# Fitting a Minibinder to a Strand Edge and Its Flanking Helices

An exposed β-strand edge poses a chemical problem: its backbone offers hydrogen bonds to a partner strand, but that partner's side chains must also suit the surrounding mix of greasy, polar and charged groups. Here the edge belongs to a transposase IS200-like domain-containing protein from Porphyromonas, and the partner is a 68-residue minibinder.

Target sequence: MEYNRNTYFSAFYHIVFSTKDRQRFLEGDLKTNILRYMVAFVKNNHAHLIIVNGMPDHIHMLIHVSSPSFLMSDFVRELKKSTNKVLNQNYGFGGKFKWQSGYYVQSLGRSQVDSCYHYIQDQELHHRSMSFDDEWDAIMKGISKDETVLAEKQ

Starting binder: MIKVSYEMYPYPLDGKEYYKGSMLIEDKSRGLFMESSKLSKNKKDLKEFEKRENKFAKKAEKAYKKEE

A model of the two together, with the target as the first chain:
Amino acid sequence: MEYNRNTYFSAFYHIVFSTKDRQRFLEGDLKTNILRYMVAFVKNNHAHLIIVNGMPDHIHMLIHVSSPSFLMSDFVRELKKSTNKVLNQNYGFGGKFKWQSGYYVQSLGRSQVDSCYHYIQDQELHHRSMSFDDEWDAIMKGISKDETVLAEKQ
Amino acid sequence: MIKVSYEMYPYPLDGKEYYKGSMLIEDKSRGLFMESSKLSKNKKDLKEFEKRENKFAKKAEKAYKKEE
């Protein structure tokens, strides 16, 4: 990473994606190892990891980006591709492991970062009373409202 | 039982000296893994981060034991 004294960029992103069909593959040592791999991936791709947590069927990640050349679609695509390869080659899935197509990303203001951090930190407690489908539906309702506002020609 | 691992070290970034605190909270028997980190120019902020995360880990262990 090279410092650019003439450009200051600061963005916080909450990223969520799941296993294909919400299959509960991410457990035990496998989950731990793939999450450690994701930590290294974030560092090597010009982002700073604030927190990562995973459930057996999905991942929550909060990152800080200080480079304006960071491209979210490339980042998520390469993360999924790289972890998919590791899982299938190193953990006996034989090509059967897949991530679900698509992902959720929400940009955050600095004042929202701490609440998002704690939401991600408490994932196991949230999902004792709420399925990933319920969480995803709540996210999709928020996106639908945003799309309505944009379609009304902000 | 929840295992906590914390390290703090100098972290040069963009020609400036920061410190980075990295926290790992894990318990393989319960399927728990969380990694988090914080950057600050002030070591005091990283000590506060460590204290906060240790408190979280203790609360989490207590919550799991109540259900077991």

All structures and effects on binding are a prediction model's plausible guesses, not measurements. Each mutant is made from the baseline, the best design so far, and compared with it.

## The helix face and the loop

F49N replaces a binder helix phenylalanine that only grazes target Tyr117. With it in place, predicted binding is far weaker than for the baseline. No reliable bound arrangement emerges. So slight a contact hardly explains this; the ring may instead support the binder's fold.

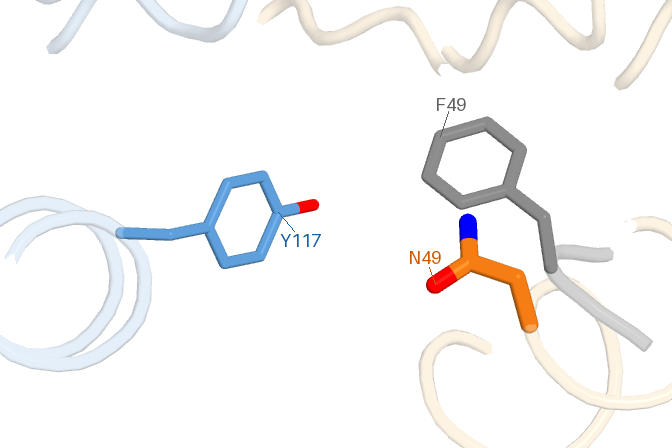
F49N beside target Tyr117, with the old side chain gray, the new one orange and the target blue. These views use one predicted model apiece and draw its polar contacts as dashes; the text follows the consensus of the predictions, so the two can differ.

K28S removes a binder loop's salt bridge to target Asp29, while F56T replaces a helix ring resting on target Gln121. With both applied, binding is expected to be greatly reduced. The binder's placement becomes uncertain, and either loss could be responsible.

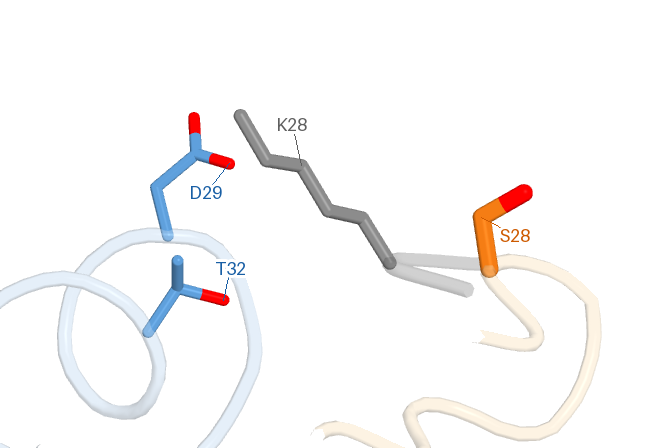
K28S with target Asp29 and Thr32.

## The pairing strand and the helix beside it

E35A shortens a glutamate in the binder's third strand that touches target Val39 and pairs with the backbone of target Val52. The binder is now predicted to bind far more readily, and this mutant becomes the baseline. Ala35 keeps the pairing, while target His48 exchanges its hydrogen bond with binder Ser37 for one with binder Tyr11. A methyl group probably avoids the cost of crowding a carboxylate against a hydrophobic surface.

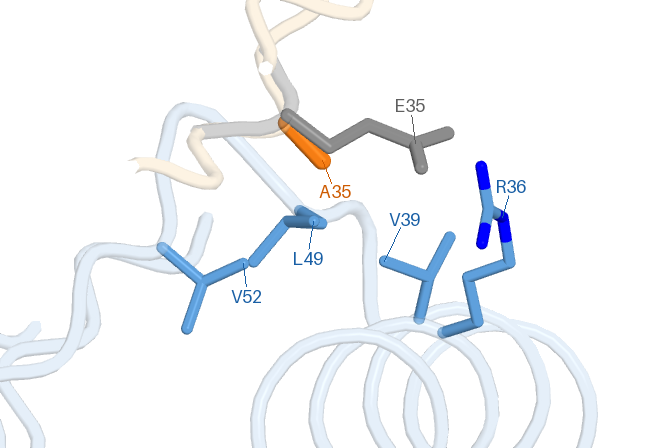
E35A with target Arg36, Val39, Leu49 and Val52.

F56Q puts an amide where the binder's helix ring meets target Gln121. It leaves a much weaker predicted binder. Gln56 still touches that residue, and target Glu124 gains a salt bridge with binder Arg30 while losing binder Leu32. A flexible polar chain apparently cannot replace the broad aromatic surface.

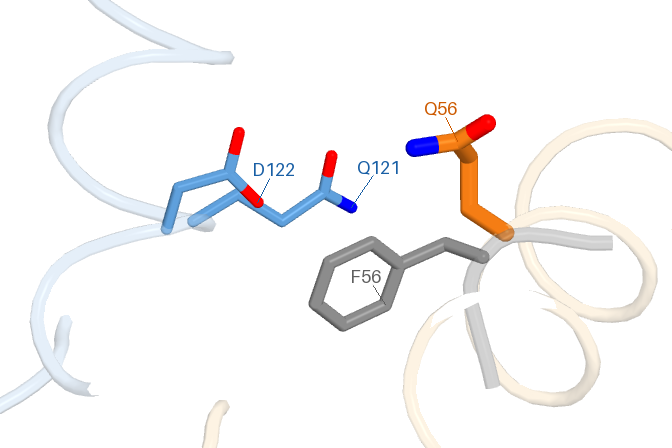
F56Q with target Gln121 and Asp122.

K28L changes the loop lysine lying against target Asp29, and F33D changes the strand ring lying on target Thr32, Leu35 and Arg36. With these in place, modelled binding is far weaker. No dependable complex forms. Burying a charge in the ring's place is a likely cause, though the two effects cannot be separated.

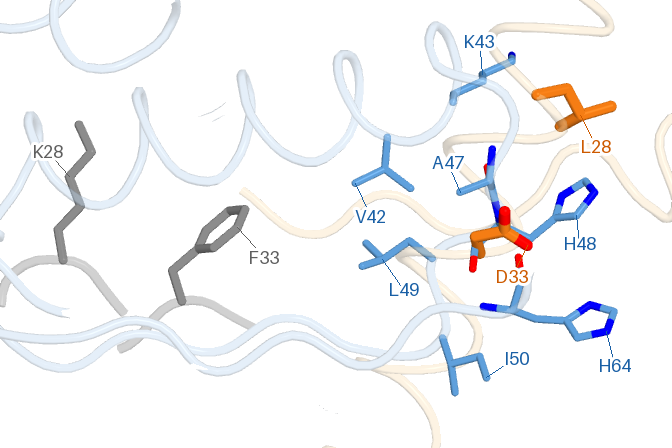
F33D and K28L, laid onto the earlier design's pose, with target residues including Val42, Lys43, His48 and Ile50.

F33S removes the same ring, while E53F replaces a binder helix glutamate that hydrogen-bonds to target Tyr117 and Gln121. With both applied, predicted binding is sharply reduced. The model cannot place the binder with confidence, plausibly because hydrophobic packing and polar bonds disappear together.

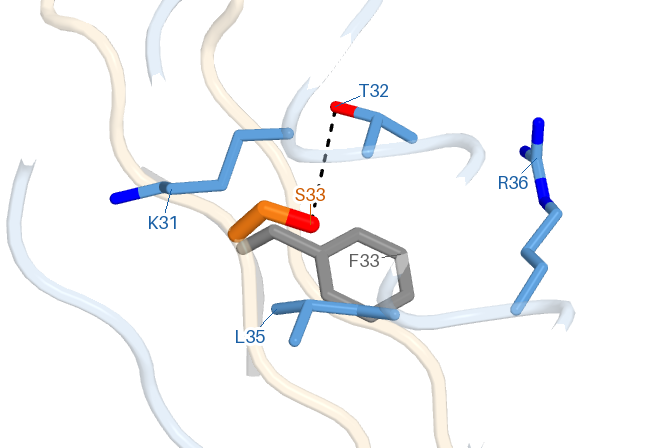
F33S with target Lys31, Thr32, Leu35 and Arg36.

S37V alters a strand serine that hydrogen-bonds to the backbones of target Leu49 and Ile50. The binder is now expected to bind much less readily. Val37 keeps the backbone pairing with Ile50 but merely touches Leu49, and binder Tyr11 loses target His48. The hydroxyl probably satisfies a backbone group that valine cannot.

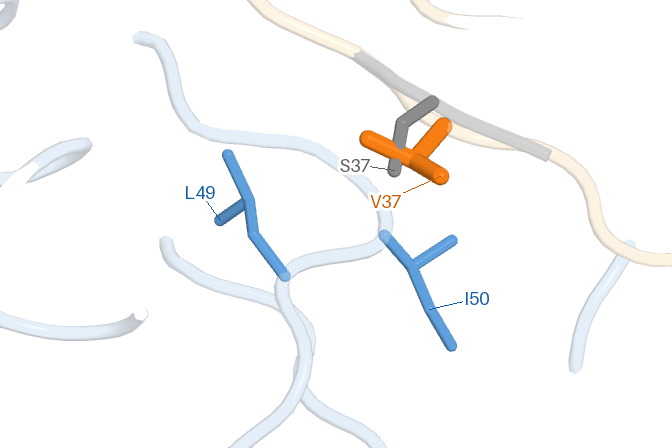
S37V with target Leu49 and Ile50.

M34H replaces a strand methionine nestled against target Ile51, Asn53 and Gln121. The substitution leaves a weaker binder in the model. His34 keeps those neighbours and binder Tyr64 reaches target Leu125, but binder Tyr11 loses target His48. A polar ring may suit this partly hydrophobic spot poorly.

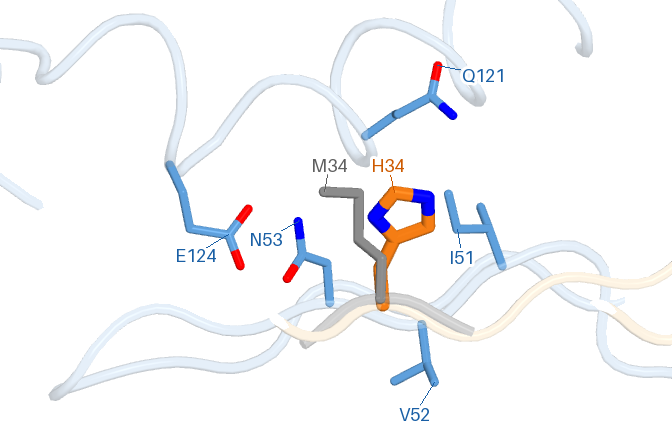
M34H with target Ile51, Asn53 and Gln121.

E53K reverses the charge of the helix residue bonded to target Tyr117 and Gln121. With it in place, computed binding is far weaker than for the baseline. No convincing docking remains. Lysine's side chain cannot accept hydrogen bonds, suggesting that this site needs an acceptor.

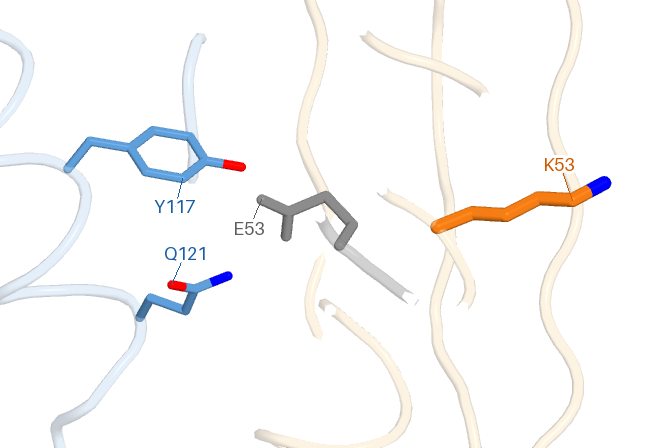
E53K with target Tyr117 and Gln121.

S36Q lengthens a strand serine that touches target Ile51 and hydrogen-bonds to target Tyr117. With it applied, binding is predicted to be reduced. Gln36 keeps both interactions, but binder Lys28 and Glu67 lose packing against target Asp29 and Arg128, respectively. The extra bulk may shift the whole binder.

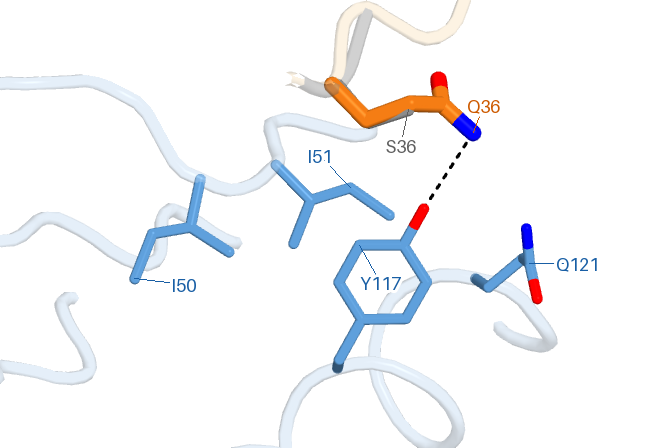
S36Q with target Ile50, Ile51, Tyr117 and Gln121.

## The rim and the middle of the strand

Y11F removes the hydroxyl linking the binder's first strand to target His48, and E67D shortens the helix residue salt-bridged to target Arg128. The binder is now predicted to bind less readily. Phe11 keeps its packing without the hydrogen bond, and Asp67 keeps its salt bridge without the packing. Either loss might account for the decline.

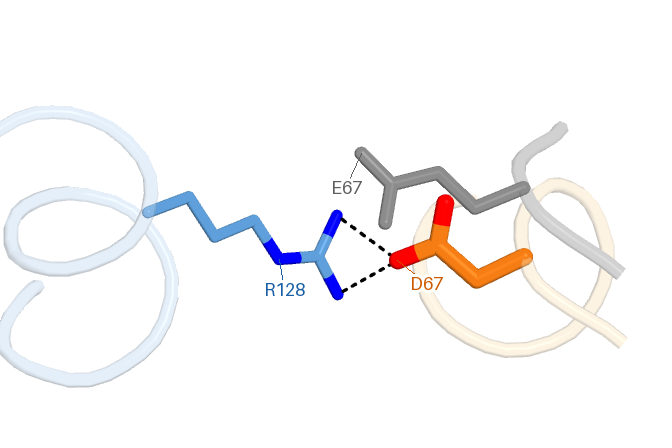
E67D with target Arg128.

A35L enlarges the strand alanine whose backbone pairs with target Val52. This leaves a weaker predicted binder. Leu35 retains the pairing and reaches target Val39, but binder Tyr11 and Lys28 lose their contacts. Since both glutamate and leucine trail alanine, small size seems to matter here.

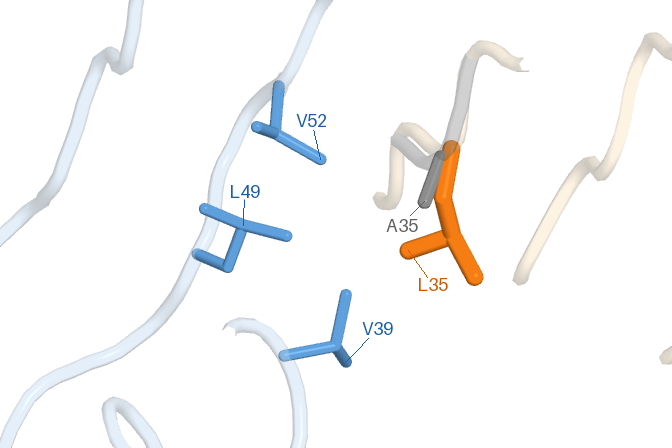
A35L with target Val39, Leu49 and Val52.

M34I places a branched side chain where the strand methionine meets target Ile51, Asn53 and Gln121. With it in place, predicted binding is stronger, and the baseline takes on this substitution. Ile34 keeps Ile51 and Asn53 as neighbours but not Gln121, and binder Leu32 leaves target Glu124. These contacts do not explain the gain; isoleucine's preference for β-strands may.

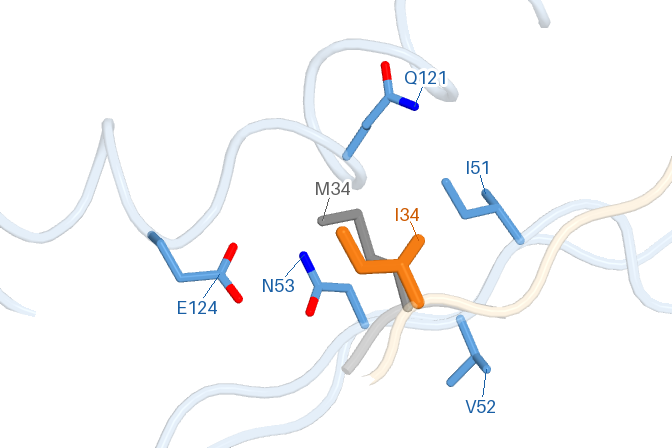
M34I with target Ile51, Asn53, Gln121 and Glu124.

L39I changes a strand leucine that brushes target His48, and A60L enlarges a helix alanine with no lasting target contact. With both applied, modelled binding is enhanced, and both pass into the baseline. Ile39 settles against target His48, Leu60 meets target Leu125, and binder Leu32 regains target Glu124. Fuller packing probably helps, although neither substitution can be credited alone.

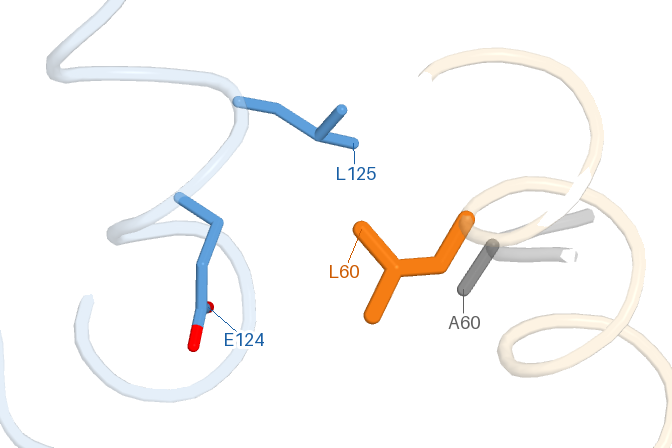
A60L with target Glu124 and Leu125.

## The second and third strands

K20E reverses a charge on the binder's second strand, at the fringe of target His48. The binder is expected to bind about as before, so the baseline keeps lysine. Glu20 is just as peripheral, which probably explains why its charge matters little.

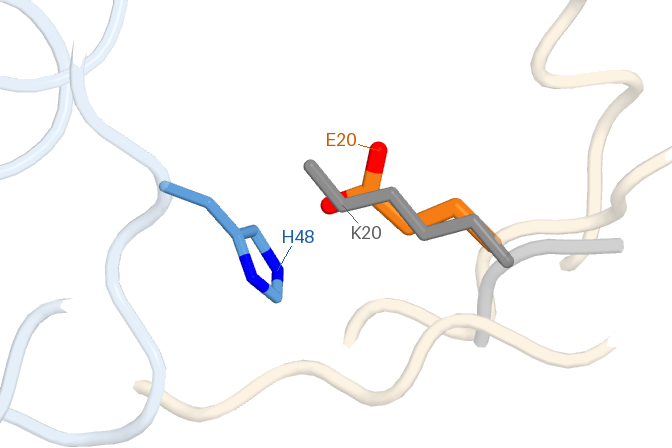
K20E with target His48.

F33K replaces the ring covering target Thr32, Leu35, Arg36 and Val39, while S37I replaces the serine bonded to target His48, Leu49 and Ile50. Together they leave a far weaker predicted binder. No trustworthy complex emerges. A charge on the hydrophobic patch and the missing hydroxyl may both contribute.

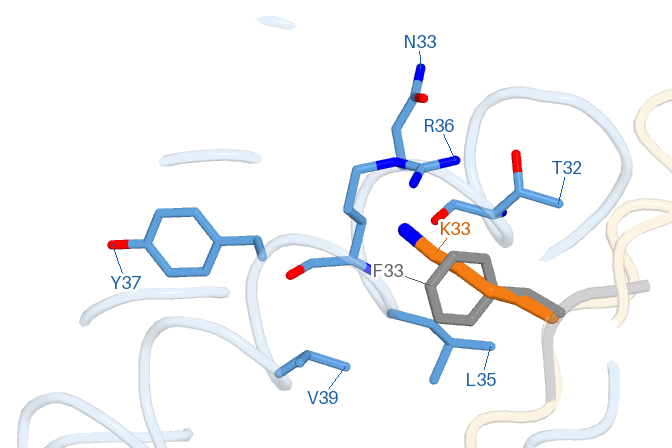
F33K, laid onto the earlier design's pose, with target Thr32, Leu35, Arg36 and Val39.

## The whole interface

The best design carries M34I, E35A, L39I and A60L. It is predicted to bind far better than the starting binder, with a confidently modelled interface.

Final sequence: MIKVSYEMYPYPLDGKEYYKGSMLIEDKSRGLFIASSKISKNKKDLKEFEKRENKFAKKLEKAYKKEE

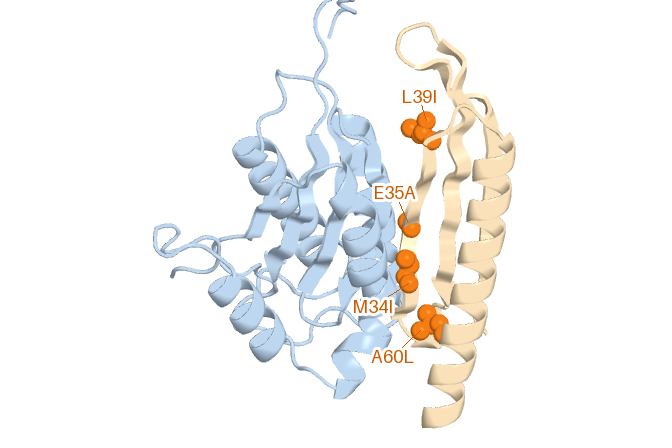
The final complex, with the target pale blue, the binder pale orange and side chains that differ from the start as orange spheres.

The predictions favor a binder strand whose positions 35 and 37 pair with the backbone of target Val52 and Ile50. Along that strand, they prefer isoleucine at 34, a small alanine at 35, and compact hydroxyls at 36 and 37 for target Tyr117 and the Leu49 backbone. Binder Phe33 appears to anchor the strand against a target helix, although it is never changed alone.

On the binder's helix, they favor aromatic rings at 49 and 56 and a hydrogen-bond acceptor at 53 for target Tyr117 and Gln121. Binder Ile39 and Leu60 are supported as a pair, as are Tyr11 and Glu67. The changes to avoid are bulk at 35 or 36, a hydrophobic side chain at 37, a positive charge at 53, and polar replacements at 33, 34, 49 or 56.